An arginine stands on a helix just past a short strand, with an aspartate one turn beyond it, in this type II toxin-antitoxin system RelE/ParE family toxin from Planctomycetales. The toxin is the target, and the binder is a nanobody.

Target sequence, possibly one domain of the protein: MSRRVSLTDRARRQLDDAAEWWSKNRSAEQAERWADLFTQAILDLGESAQRQPRARESKSLPIELRELLFGLGKKPSHRALFAIRPDQVVVYAIRHVSQSDVGIDDL

Starting nanobody: QVQLQESGGGLVQAGGSLRLSCAASGTDVSLYYMGWYRQAPGKERELVAGIKLSGSTNYADSVKSRFTISRDNAKNTVYLQMNSLKPEDTAVYYCAAGPPVRRRPSYWGQGTQVTVSS

Modelled complex:
């Protein structure tokens, strides 16, 4: 069963920021590849969200938070943190894997 | 299989206004940089207005303060409000979508004609 995938305003800003960091610090071509492929992986959550693992933060939060891990290389560089609603998947945050745990104020 | 469909073009007198719409299907407009481009006869296609995922906007100098880009995520639609139109604004207007770094659009609409008569 497929669901619409949406991002909160915060998650959109975080995706913009990450893409801009790649462009400035690596190359425009890598930034474009990273952004295209990560966007595709996020959209695929419409089909795959229920198969993604719970985020480590989920036990400390009032919602069931799951994570999608993504990277261009062998190790993931970023995580998309999302919840499943009856009619959609909502992505609340996009974080580098090294960032600290999200709390309710980060969502 | 992203599809973009423009509407709202037409003939208008100088000083008038038009609102262009770009309805998207096969994707969510909030996941892309969305932009309006235009191409006049014999000229290259140029960026008119863009909107980032964050909602931040940018405009060509020639349209700044007269045109406004906006996005309605619930309707999966991007708009271009064009005020104080000039004959120089006559062109085919294209909606485009691309990755957040805005190097090149990945997807284009078919275009809608805007003609501004003096």
């Amino acid at each position: 069963m497929s669901r619409r995938v949406s991002l909160t305003d915060r998650a959109r800003r975080q995706l913009d920021d990450a893409a801009e960091w790649w462009s400035k610090n690596r190359s425009a071509e890598q930034a474009e590849r990273w952004a295209d492929l990560f966007t595709q992986a996020i959209l695929d959550l419409g089909e795959s969200a229920q198969r993604q693992p719970r985020a480590r933060e989920s036990k400390s939060l009032p919602i069931e938070l799951r994570e999608l891990l993504f990277g261009l290389g062998k190790k993931p560089s970023h995580r998309a943190l999302f919840a499943i609603r009856p009619d959609q998947v909502v992505v609340y945050a996009i974080r580098h894997v090294s960032q600290s745990d999200v709390g309710i104020d980060d969502l | 299989q992203v599809q973009l469909q423009e509407s709202g073009g037409g003939l208008v007198q100088a000083g008038g206004s038009l609102r262009l719409s770009c309805a998207a299907s096969g994707t969510d407009v909030s996941l892309y940089y969305m932009g309006w481009y235009r191409q006049a006869p014999g000229k290259e296609r140029e960026l008119v207005a863009g909107i980032k995922l964050s909602g931040s906007t940018n405009y060509a100098d020639s349209v700044k303060s007269r045109f406004t880009i906006s996005r309605d995520n619930a309707k999966n639609t991007v708009y271009l409000q064009m005020n104080s139109l000039k004959p120089e604004d006559t062109a085919v207007y294209y909606c485009a979508a691309g990755p957040p770094v805005r190097r090149r659009p990945s997807y284009w609409g078919q275009g809608t004609q805007v003609t501004v008569s003096s």

Every structure here, like every gain, loss or tie, is computed rather than measured. Numbering runs sequentially along each chain, not by an antibody scheme. Each step changes the incumbent, the best nanobody so far.

## Step 1: Positions 53 and 101

L53->T/V101->G comes out behind in the prediction. Both changes remove nonpolar bulk, one from the CDR2 loop and one from CDR3. Neither this variant nor the starting design is placed reliably on the target, so contacts cannot explain the difference. The starting design remains the incumbent.

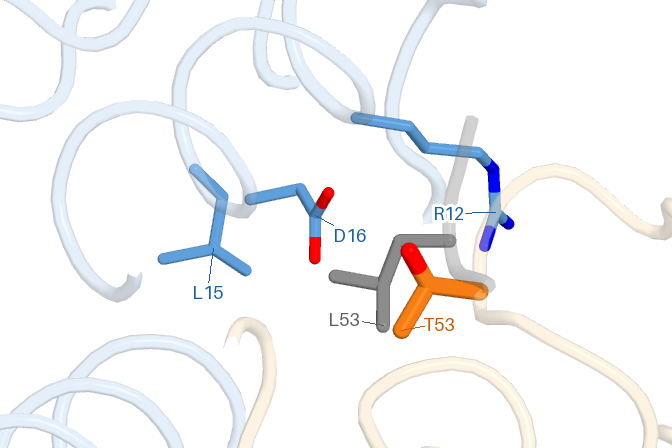
L53->T near target R12, L15 and D16, with the old side chain in gray, the new one in orange and target residues in blue. Throughout, dashed lines are the polar contacts of just the one model drawn; the text goes by what most predictions agree on, which may be fewer bonds.

## Step 2: Positions 56 and 101

With S56->D/V101->A, the modelled interface improves, and both changes are kept. The nanobody now has a credible placement, in which A101 of CDR3 rests against the helical target residues A19 and A31. D56 in CDR2 makes no consistent contact. Alanine may fit between the target's alanines more easily than branched valine, though the two changes are not tested separately.

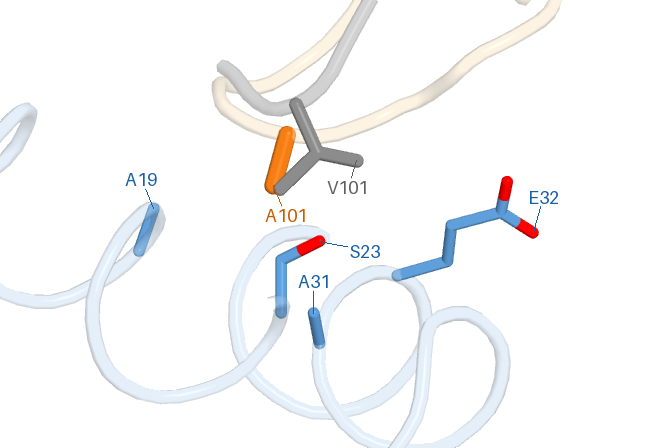
V101->A beside target A19, S23, A31 and E32.

## Step 3: Position 100

P100->L comes out about level in the prediction. The CDR3 proline lies against target L15, whereas leucine reaches target A19, A31, E32 and A35. The nanobody shifts: its Y107 gains a hydrogen bond to target Q40, but its L53 leaves target L15 and its S54 loses its hydrogen bonds to target D16. The gains and losses plausibly cancel, and proline stays.

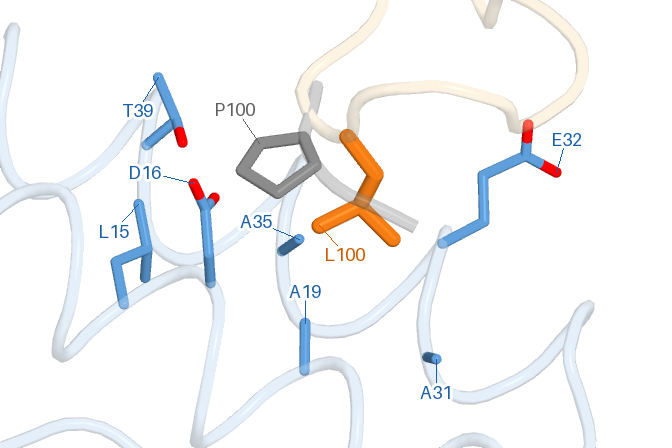
P100->L among target L15, A19, A31, E32 and A35.

## Step 4: Positions 53 and 102

L53->G/R102->M is expected to hurt. In the incumbent, L53 nestles against target R12 and L15, while R102 in CDR3 forms salt bridges with target E32 and D36. Glycine has no side chain to pack and methionine has no charge. Either loss could explain why the variant has no dependable placement, and it is dropped.

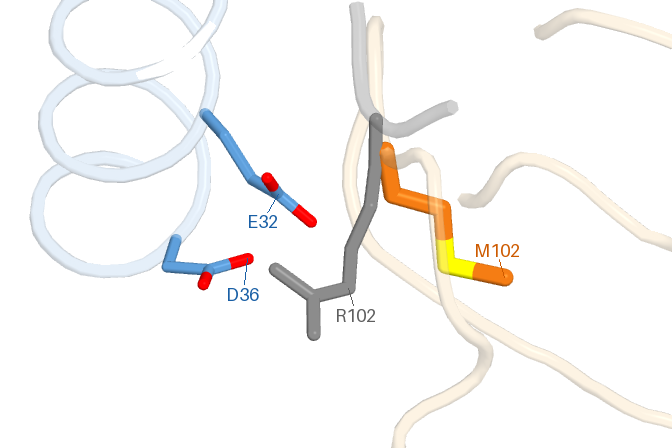
R102->M opposite target E32 and D36.

## Step 5: Positions 53 and 100

L53->I/P100->Q is inferior by the score and is set aside. The incumbent's L53 and P100 both touch target L15, and L53 also meets target R12. The variant cannot be positioned with confidence. Reshaping one side chain while making the other polar and flexible may disturb this shared nonpolar patch.

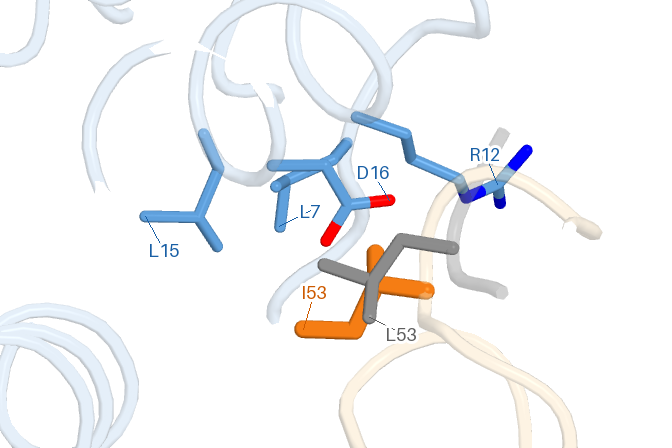
L53->I near target L7, R12, L15 and D16.

## Step 6: Positions 28 and 33

D28->S/Y33->V, both in CDR1, comes out ahead in the prediction and becomes the incumbent. D28 gives up a salt bridge with target R4, and the serine only grazes target L43. Position 33 has no consistent contact before or after.

These local contacts do not explain the gain, which may be indirect. Elsewhere, binder K52 and L53 now lie against target D16, and binder P100 against target A19.

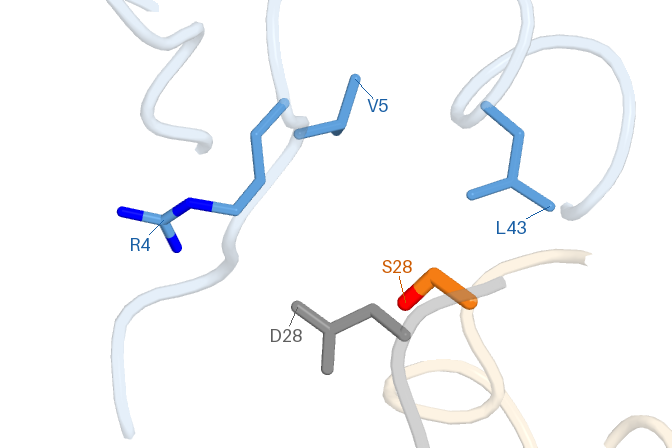
D28->S with target R4, V5 and L43.

## Step 7: Position 53

L53->I alone is expected to give a weaker binder. Leucine contacts target R12, L15 and D16, with a backbone hydrogen bond to D16. Isoleucine keeps that bond and adds one to target R12, but no longer packs against D16. Branching next to the backbone probably suits this helix surface less well, even at the same side-chain size. Leucine is retained.

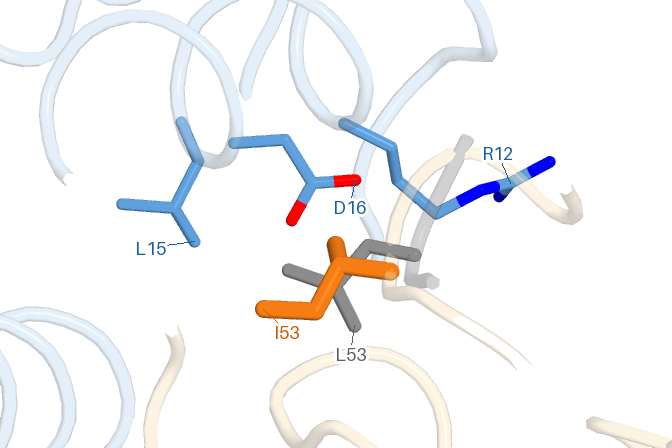
L53->I against target R12, L15 and D16.

## Step 8: Positions 30 and 54

With S30->Y/S54->N, the modelled interface deteriorates. In CDR1, S30 only brushes target R12, while tyrosine lies against target S6 and R12. Binder P100 also gains contact with target L15. In CDR2, asparagine preserves the contact with target R13 and the backbone hydrogen bond to target D16, but loses serine's side-chain bond to that aspartate. That loss may outweigh the added packing, although the tyrosine could also be responsible. Neither change is kept.

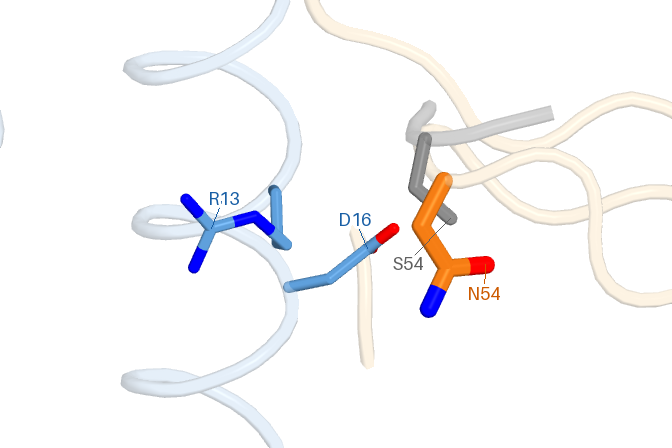
S54->N beside target R13 and D16.

## Step 9: Positions 31 and 99

L31->I/P99->Q falls behind in the prediction, so the incumbent stands. L31 in CDR1 sits on a hydrophobic patch formed by target L7, I42 and L43, and P99 in CDR3 lies on target A35 and D36. Each replacement keeps those partners and adds target T39, while binder P100 moves from target A19 to L15. The contacts offer no clear explanation, though leucine's shape or proline's rigidity may matter.

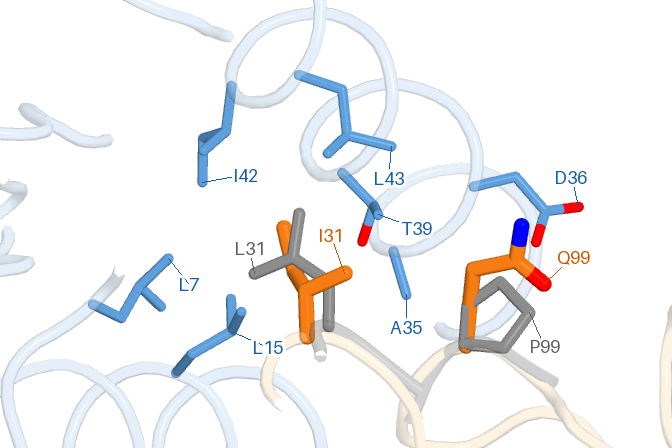
L31->I/P99->Q with target L7, A35, D36, T39, I42 and L43.

## Step 10: Position 106

S106->L is superior by the score and is carried forward. Neither serine nor leucine at this CDR3 position touches the target consistently, so direct contacts do not account for the result. An effect on the loop's own conformation is possible.

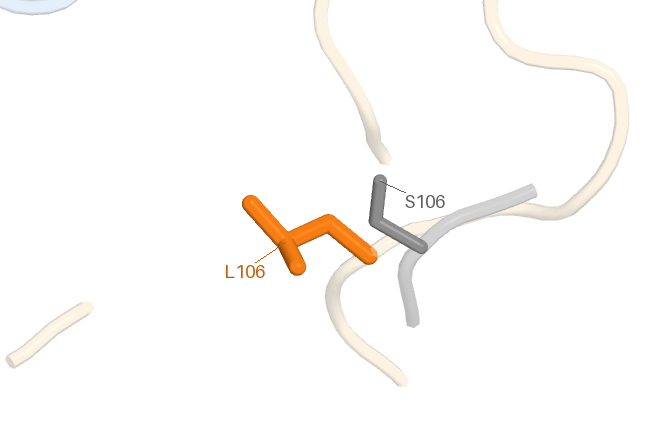
S106->L, with no target residue near enough to draw.

## Step 11: Positions 100 and 102

P100->T/R102->Y comes out far behind in the prediction and is discarded. The incumbent's P100 rests on target A19, and its R102 lies against target D36 in a salt bridge. The variant has no reliable placement. Threonine frees a backbone that proline restrains, and tyrosine cannot supply arginine's charge, so either or both could unsettle CDR3.

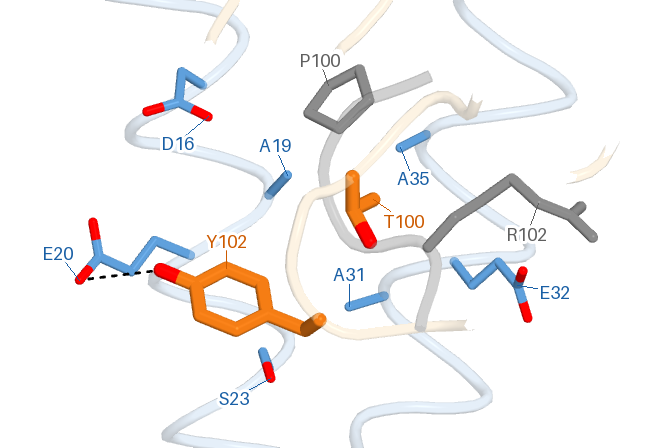
P100->T/R102->Y near target D16, A19, E20, E32 and A35.

## Step 12: Positions 31 and 103

L31->Y/R103->Y is expected to be a much weaker binder and is not kept. Before the changes, L31 covers target L7, I42 and L43. R103 in CDR3 contacts target A28 and holds target E32 through packing, a salt bridge and a backbone hydrogen bond. Afterwards, the nanobody's position is uncertain. Tyrosine may be too bulky for the hydrophobic patch, and at 103 it leaves the glutamate without that positive partner.

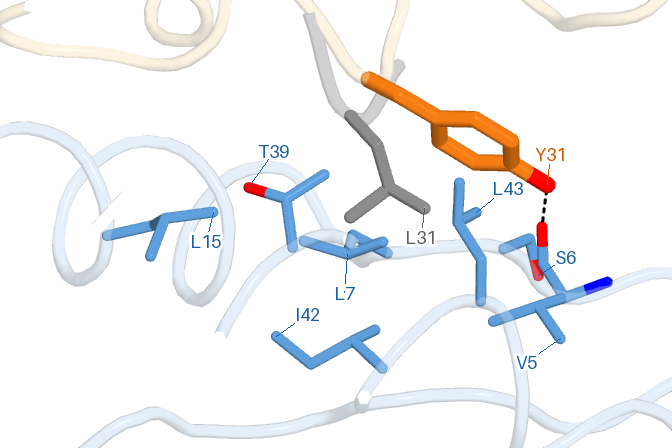
L31->Y among target L7, L15, T39, I42 and L43.

## Step 13: Positions 27 and 103

Under T27->V/R103->Y, the modelled interface deteriorates sharply, and the incumbent holds. In CDR1, valine loses only threonine's glancing contact with target L43. Tyrosine at 103 still touches target E32, but the salt bridge, the backbone hydrogen bond and the contact with target A28 are gone. Losing the arginine is the likelier cause, although that change is not isolated.

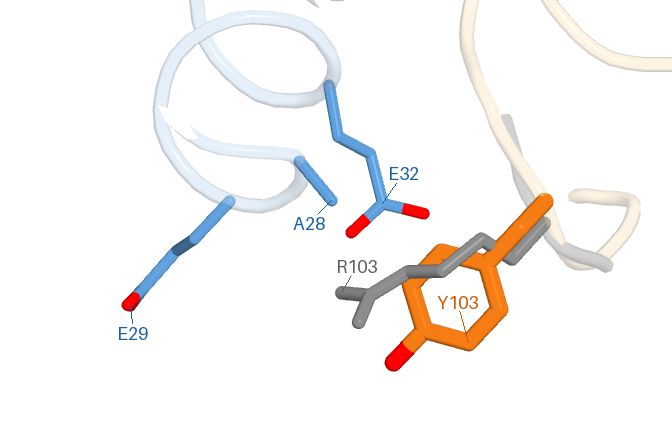
R103->Y beside target A28, E29 and E32.

## Step 14: Positions 102 and 103

R102->D/R103->N is far inferior by the score and is rejected. The incumbent's arginines pair with target D36 and E32, respectively, and without them no trustworthy placement emerges. Two positive charges give way to a negative and a neutral side chain, so attraction to this acidic helix face probably turns into repulsion.

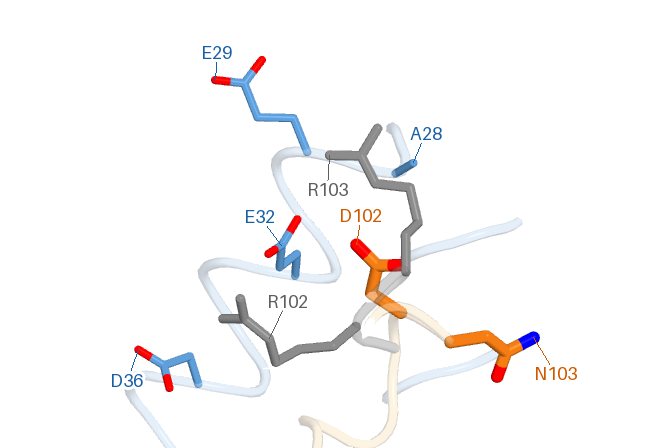
R102->D/R103->N opposite target A28, E29, E32 and D36.

## Step 15: Positions 29 and 30

V29->I/S30->D is expected to help, and both changes enter the incumbent. Position 29 in CDR1 has no consistent target contact in either form. S30 only skims target V5, S6, L7 and R12. Aspartate forms salt bridges with target R4 and R12, packs against target S6 and L7, and hydrogen bonds to the L7 backbone. It is probably the main contributor, since its short acidic side chain links an arginine on the strand with one on the helix, but a role for I29 is not excluded.

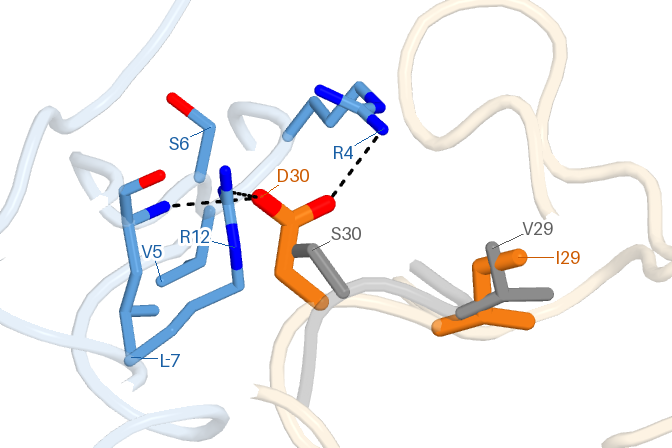
V29->I/S30->D alongside target R4, V5, S6, L7 and R12.

## Step 16: Positions 54 and 103

The prediction puts S54->N/R103->H behind, and neither change survives. S54 contacts target R13 and hydrogen bonds to target D16, whereas asparagine scarcely reaches D16. R103, by now salt-bridged to both target E29 and E32, gives way to a histidine that merely brushes target A28. Binder K52 also loses its contact with target D16, and binder L53 its backbone bond there. Both loops appear to loosen, with the shorter, mostly neutral histidine a poor substitute for arginine.

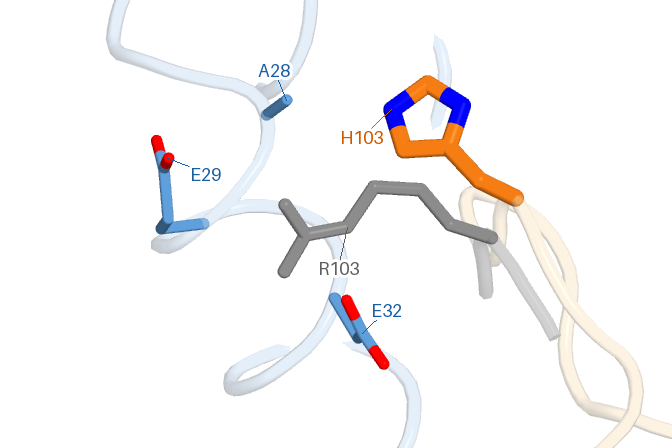
R103->H near target A28, E29 and E32.

## Step 17: Positions 53 and 100

L53->Q/P100->F is expected to hurt greatly and is dropped. L53 lies across target R12, L15 and D16, with backbone hydrogen bonds to R12 and D16, while glutamine makes only faint contact with R12. Phenylalanine keeps proline's partners, target A19 and A35, and adds D16.

The nanobody also shifts. Its S28 gains packing with target L43, and its L31 backbone and Y32 gain hydrogen bonds to target R12 and D36, respectively. However, its S28 and D30 lose their bonds to the target strand's backbone, and D30 leaves target S6. Lost nonpolar packing at 53, extra bulk at 100, or both may drive the movement.

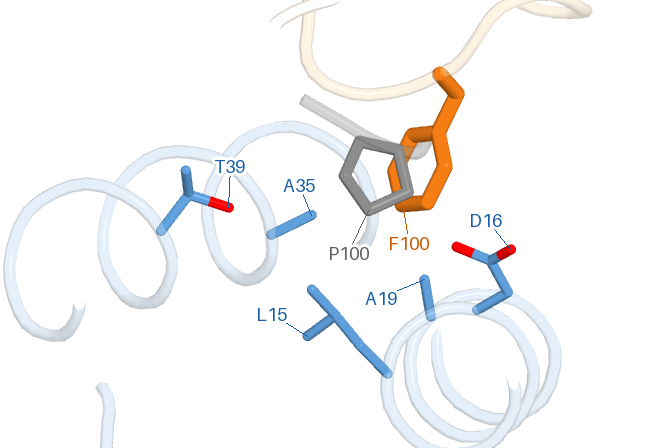
P100->F among target L15, D16, A19, A35 and T39.

## The resulting design

The best design is the incumbent from step 15, which comes out far ahead of the start in the prediction and has a confidently modelled interface. It carries D28->S/V29->I/S30->D/Y33->V/S56->D/V101->A/S106->L.

Final nanobody: QVQLQESGGGLVQAGGSLRLSCAASGTSIDLYVMGWYRQAPGKERELVAGIKLSGDTNYADSVKSRFTISRDNAKNTVYLQMNSLKPEDTAVYYCAAGPPARRRPLYWGQGTQVTVSS

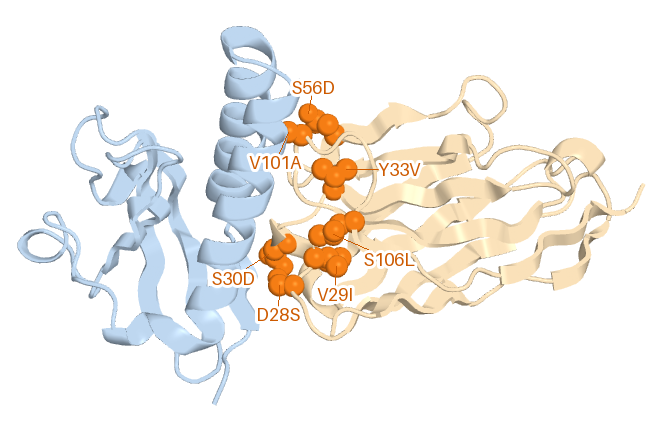
The final complex, with the target in pale blue, the binder in pale orange and side chains that differ from the start as orange spheres.

The predictions favor a binder that matches two oppositely charged regions. On the basic side, binder D30 pairs with target R4 and R12, and binder D56 with target R13. On the acidic side, binder R102 pairs with target D36, and binder R103 with target E29 and E32.

Between these, they favor closely fitted side chains: leucine at 31 on target L7, I42 and L43, leucine at 53 on target R12, L15 and D16, and a small hydrogen-bonding serine at 54 for target D16. Binder S28 bonds to the target strand, while the compact P99, P100 and A101 lie on an alanine-rich helical surface.

The changes to avoid are those that remove either of these CDR3 arginines or replace L53, even with isoleucine. Replacements at 31, 54 and 99 also fare poorly, although they, like the arginine changes, appear only in pairs. Position 100 tolerates leucine without gain, and every variant that introduces a tyrosine or phenylalanine at the interface falls behind.